Target, a DUF2268 domain-containing protein from Gammaproteobacteria: MLASFRSGSLRRHVVHEVHHCLRMAGPGYGWTLGEAMISEGLLGQFVRRVLGSEPELWERALAPEELLSSPVEFQLLEATYYDHSEWFFGTGTRPRWLGYTLGYQMVDAWLAKQGEVDAATWVNVPAQDILANATQEGLVTRP

Starting design, a 66-residue minibinder: NELIDRIKAALDAGDLPEAIALLLELYREYRASGAFENPEDRKAVNDIGIKVLDRLIEEAKRERQQ

Predicted complex (target, then binder):
């Protein structure tokens, strides 16, 4: 248990499960595309900022400049029914892993404006706070 | 809940891996029983989970100081 916890991939997996469970018990995973992106972004940024882990390939699939040059419309992020494969795996017209990378960057931009972030905030921060900041930063376009 | 008390005991003992394992067991039990539909049970899991996560953050900070 202890040795496995300190292993890179197993440590990441355990932290993933803990955060997922706590979000589910708190505000929930979310119903909209935007909420899903934020939930995935919070997990990735928690692992990076707290445990010192490098971002995964799907968390850095697009450069920040690419995201800023073609921001996603906020209206699309409000959808409660959406093609998960299109947004997260690139079937159709979307870049591969767009949802993971955009979520990661939206959370990063919000974190950049915070001081130290405590456990309660990591678990309970409303996705709307992060999405509002992402709109301010130009990662998402206003309607 | 007996798992919540065991998680607290593990935290007091400094046994973070045990606290995490018990927390995941608590989550599985509450999910299977439908307990998350009860606001008090939902809050109880959230509260103890935050304590475990606080300890995880503290341990990570300590590791970085070395």

The site was mostly helical. Binder helix 2 lay along target L2, F5, V18 and C21, and the following loop rested on target A25. Helix 3 crossed a hydrophobic patch formed by target L22, F46, V50 and A119, with salt bridges to target R11 and E116. All structures and outcomes here were computed from models of the interface, not measured.

## Candidate 1

I50V with K51E left predicted affinity about the same, so the starting design remained the reference, the best design so far. Valine covered target A119 and A120 as isoleucine had, and binder position 51 made no steady contact with either charge.

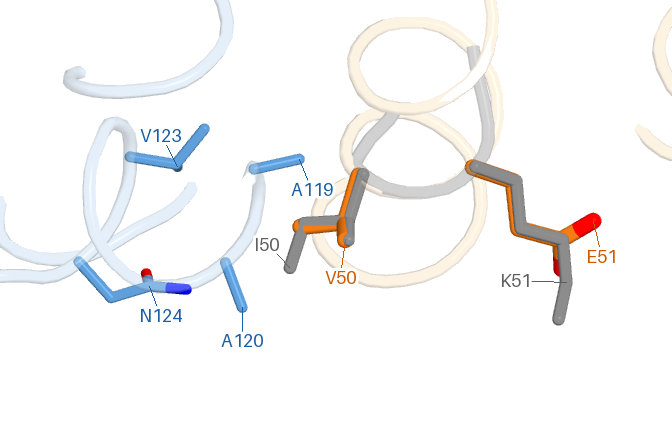
I50V and K51E near target A119 and A120, with old side chains gray, new ones orange and target residues blue. Dashes in these pictures mark polar contacts in a single prediction; the text goes by what most predictions agree on, which may be fewer bonds.

## Candidate 2

R42Y, N46H and R64V together underperformed severely in silico. The original side chains had hydrogen-bonded to the target: R42 to the backbone of A25 and G26, N46 to N124, and R64 to the backbone of R49 and V50. The variant could not be placed reliably, perhaps because helix 3 lost polar anchors at both ends.

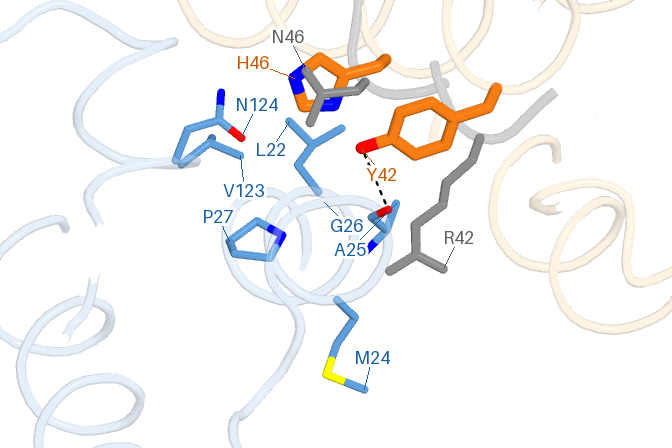
R42Y and N46H beside target A25, G26 and N124.

## Candidate 3

With Y27F and L53M, the modelled interface improved, and both edits entered the reference. Without its hydroxyl, binder residue 27 kept target C21 but lost M24. Methionine retained leucine's contacts with target L22, F46 and A119 and also reached V123, although binder D54 loosened from A119. A longer, flexible chain may fit this patch better, but neither edit was tested alone.

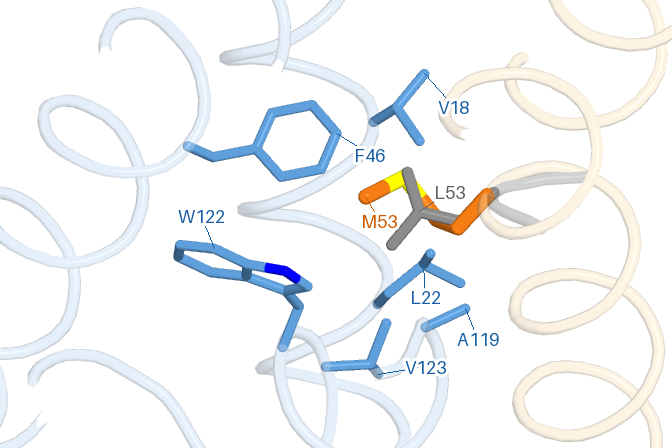
L53M among target L22, F46, A119 and V123.

## Candidate 4

F27Y, I50V and D54A made no appreciable difference to predicted affinity and were not kept. Tyrosine recovered target M24, and valine added target V123. Binder position 54 only grazed target A119 before and after, suggesting that its carboxylate contributed little.

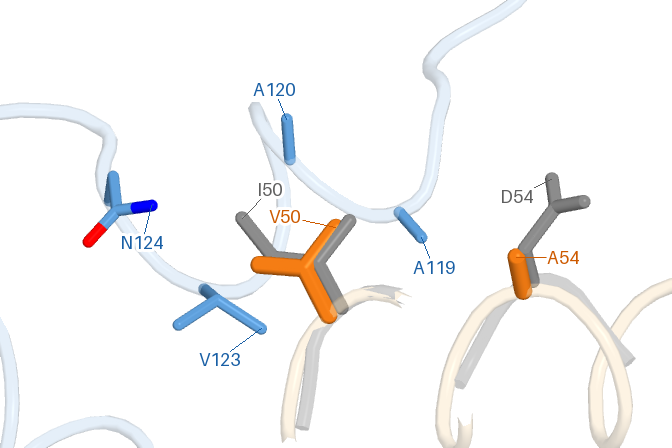
I50V and D54A near target A119, A120 and V123.

## Candidate 5

Predicted affinity decreased with V45T and A60N. Binder V45 had rested on target A25, whereas the more polar threonine merely brushed L22. Asparagine stayed against target V50, putting an amide on a hydrophobic surface, and binder N46 lost its hydrogen bond to target N124. Either polar substitution could have been responsible.

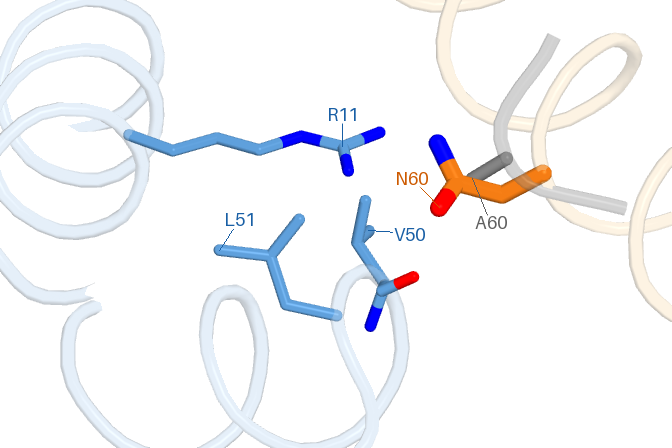
A60N beside target R11, V50 and L51.

## Candidate 6

M53D plus R64H gave far lower predicted affinity. Methionine had sat among target L22, F46, A119 and V123, while arginine had bonded to the backbone of target R49. No dependable binding mode emerged. Burying a carboxylate among hydrophobic residues is a likely penalty, though the shorter histidine may have contributed.

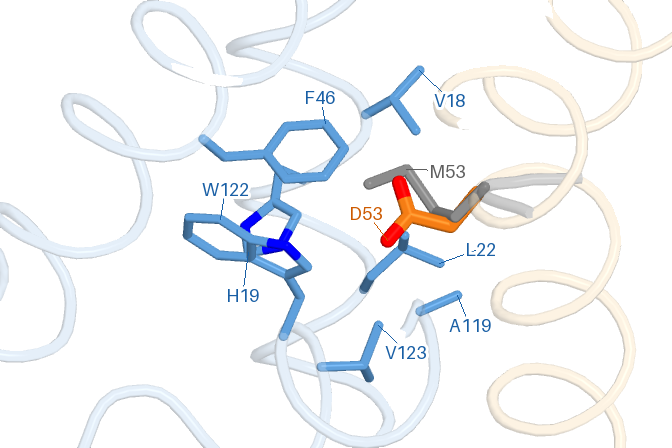
M53D among target L22, F46, A119 and V123.

## Candidate 7

The modelled interface deteriorated with F27Y and A60V. Tyrosine again reached target M24. Valine touched target L51 as well as V50, but binder I57 lost target V50 and the contacts of helix 2 shifted. Since tyrosine had been tolerated in candidate 4, crowding at position 60 seemed the likelier cause, consistent with the earlier asparagine.

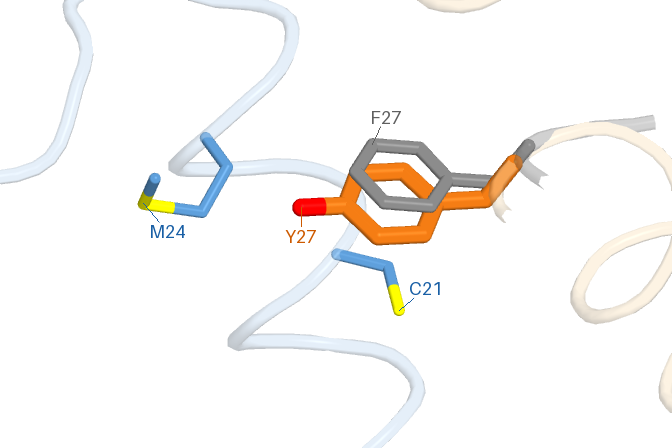
F27Y beside target C21 and M24.

## Candidate 8

Pairing F27Y with I57L left predicted affinity essentially unchanged, and the reference stood. Tyrosine held target C21. Leucine kept target F46 and A119 but exchanged V50 for D118 and W122. Binder R42 and D54 gained hydrogen bonds to the target backbone, possibly offsetting losses that included the links to target N124 and E116.

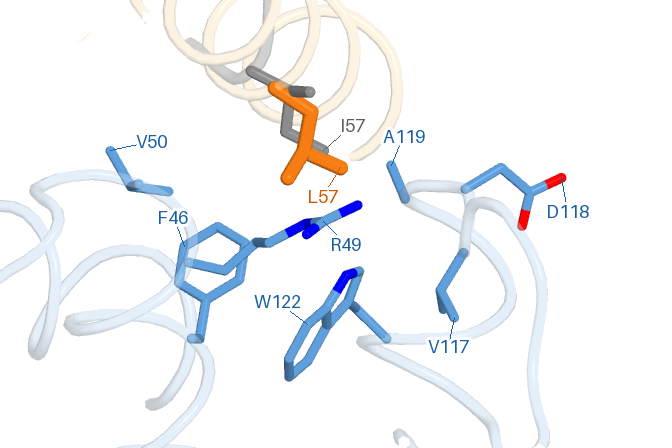
I57L among target F46, V50, A119 and W122.

## Candidate 9

F27M and I50V roughly matched the reference in silico and were not retained. Methionine lay against target C21 as phenylalanine had, so that contact apparently needed no ring. Valine once more added target V123 to A119 and A120.

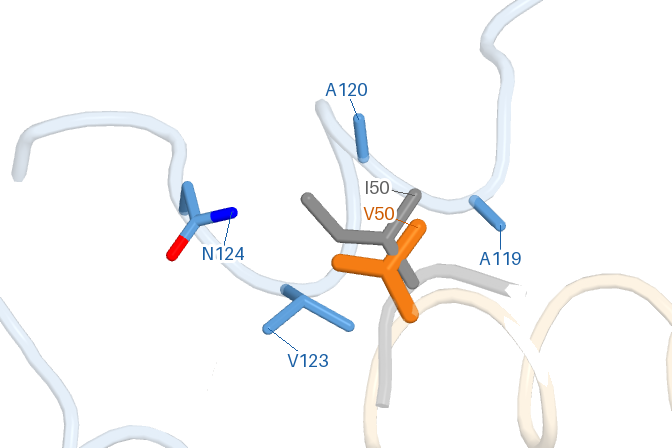
I50V near target A119, A120 and V123.

## Candidate 10

Predicted affinity increased with F36M and I50V, and this became the reference. Methionine preserved the loop's contact with target A25, and valine picked up target V123. Nearby, binder R42 met target Y29, and binder N46 gained a hydrogen bond to the backbone of target L22. Earlier candidates carrying I50V had only tied, hinting that the flexible methionine helped this region settle, though F36M was never isolated.

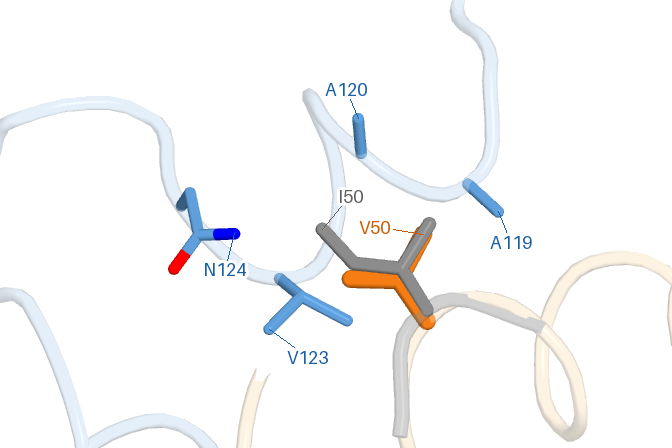
I50V with target A119, A120, V123 and N124.

## Candidate 11

With I57L and R64K, the modelled interface deteriorated sharply. Leucine again traded target V50 for W122. Lysine lost arginine's hydrogen bond to the backbone of target R49 and left a positive charge near that positive residue. The recently gained links to target Y29 and L22 also disappeared. As I57L had been tolerated in an earlier background, lysine was the stronger suspect.

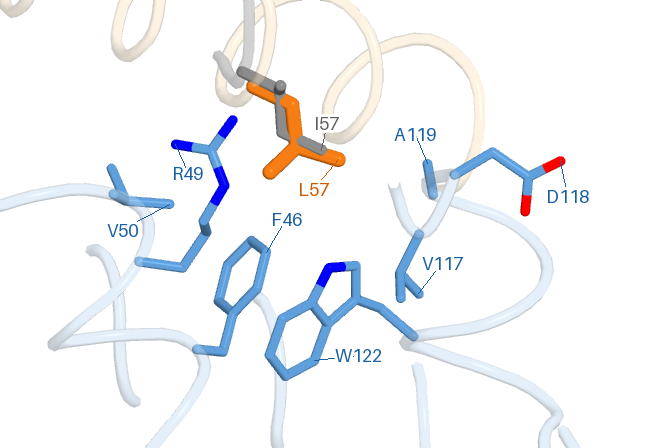
I57L beside target F46, R49, V50 and W122.

## Candidate 12

I20Y and N46L produced much lower predicted affinity. Tyrosine extended beyond target F5 to V14, V15 and V18. Leucine lay against target L22, A25 and G26 but could not reproduce asparagine's hydrogen bonds to L22 and N124. The extra packing may not have repaid those bonds, or the ring may have crowded the target helix.

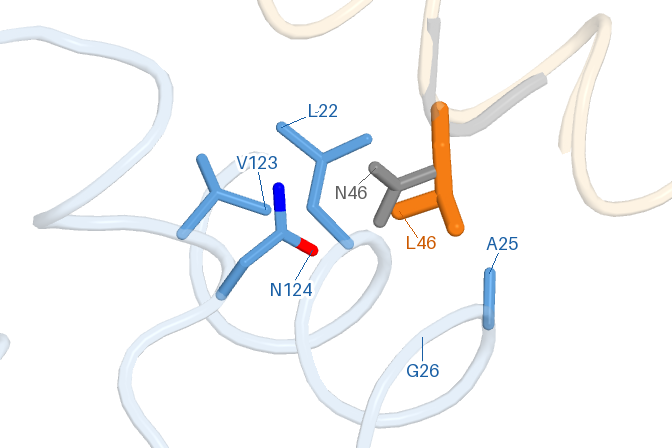
N46L among target L22, A25, G26 and N124.

## Candidate 13

A21R, E25Q and R62E outperformed the reference in silico, and all were carried forward. None of these binder positions touched the target steadily, before or after. The only new contact joined binder L56 to target F5, so the contacts did little to explain the gain. Altered surface charge or helix stability might have contributed.

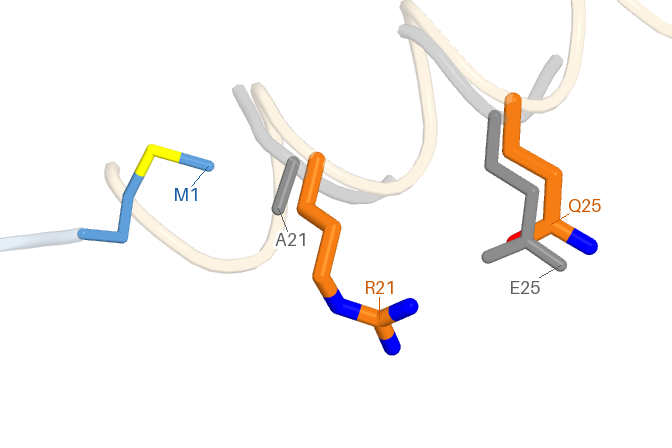
A21R and E25Q with target M1.

## Candidate 14

Predicted affinity decreased steeply with M53Y and D54W. In the reference, methionine touched target F46 and V123; tyrosine also pressed against V18, H19, L22, A119 and W122. Tryptophan only skimmed target A119, where aspartate had packed, and binder R42 lost target Y29. The rigid tyrosine may have overfilled the pocket, although tryptophan could share the blame.

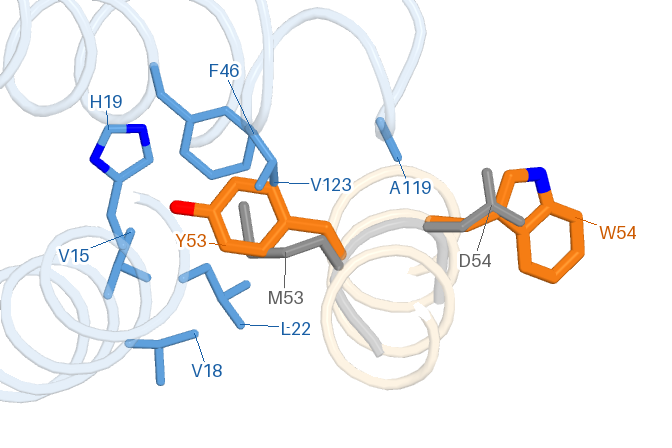
M53Y and D54W near target V18, H19, F46 and A119.

## Candidate 15

L24R with N46K underperformed by a wide margin in silico. Arginine formed a salt bridge with target E17 and touched V14, but gave up leucine's packing against V18. Lysine touched target V123 and lost both of asparagine's hydrogen bonds. As in candidate 12, their loss plausibly outweighed what was gained.

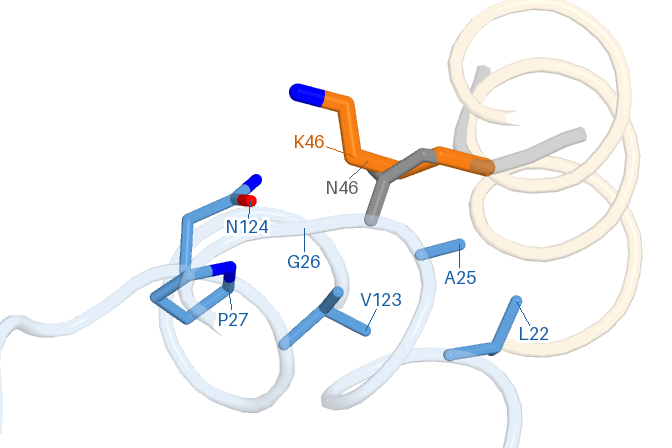
N46K near target L22, V123 and N124.

## Candidate 16

For F27Y and N46Q, predicted affinity was lower. Tyrosine regained target M24, while glutamine kept the hydrogen bonds to target L22 and N124 and added G26. The contacts offered no clear explanation, though fitting a longer amide between the same partners might impose strain.

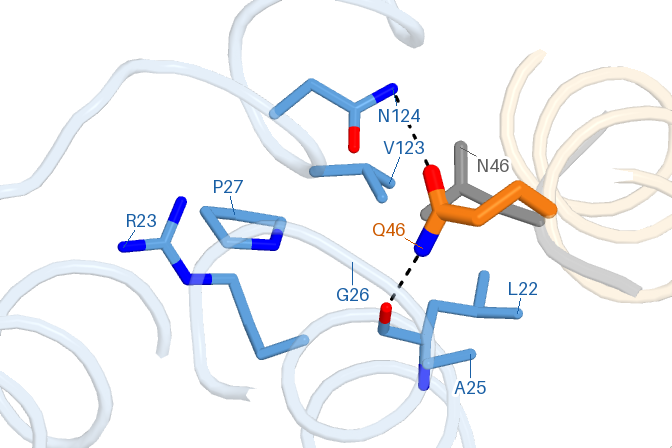
N46Q among target L22, A25, G26 and N124.

## Candidate 17

The modelled interface deteriorated with F27L and R42D. Leucine kept target C21 and added V18, whereas aspartate kept target A25 but no longer reached Y29. Binder L24, M36 and M53 also lost packing. Shortening residue 42 and reversing its charge may have unsettled the interface, but its effect could not be separated from leucine's.

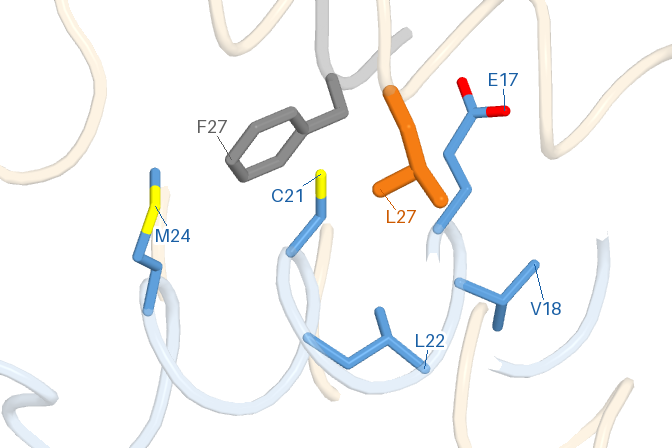
F27L beside target V18, C21 and M24.

## The resulting design

Candidate 13 was the overall best, with a confidently modelled interface and far higher predicted affinity than the start. It carried A21R, E25Q, Y27F, F36M, I50V, L53M and R62E.

Final sequence: NELIDRIKAALDAGDLPEAIRLLLQLFREYRASGAMENPEDRKAVNDIGVKVMDRLIEEAKEERQQ

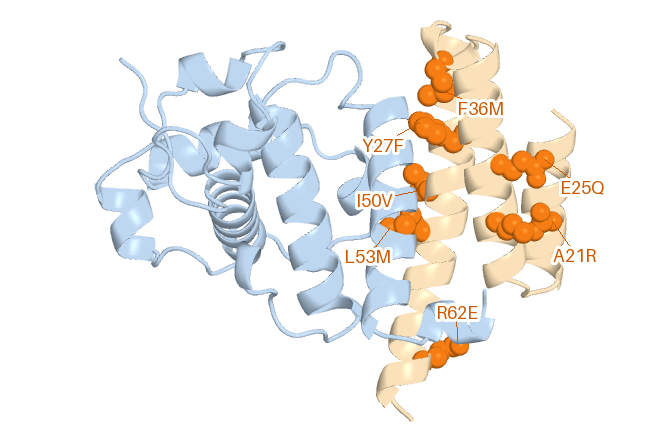
The final complex, with the target pale blue, the binder pale orange and side chains that differ from the start as orange spheres.

The predictions favored a hydrophobic centre of moderate bulk: binder M53 against target F46 and V123, flanked by binder V50, L56 and I57. On helix 2, I20, L24 and F27 covered target F5, V18 and C21, while binder M36 and V45 rested on target A25. Position 27 appeared to tolerate tyrosine or methionine too, and position 50 either isoleucine or valine.

Around that centre, they favored polar side chains of particular reach: asparagine at binder 46 for target L22 and N124, arginine at 42 for target Y29, and arginine at 64 for the backbone of target R49 and V50. Binder K61 and E63 supplied salt bridges to target E116 and R11.

Although edits always came in combination, the predictions argued against charge or an aromatic ring at binder 53, anything larger than alanine at 60, and replacing R42, N46 or R64. Added contacts alone were a poor guide to predicted affinity.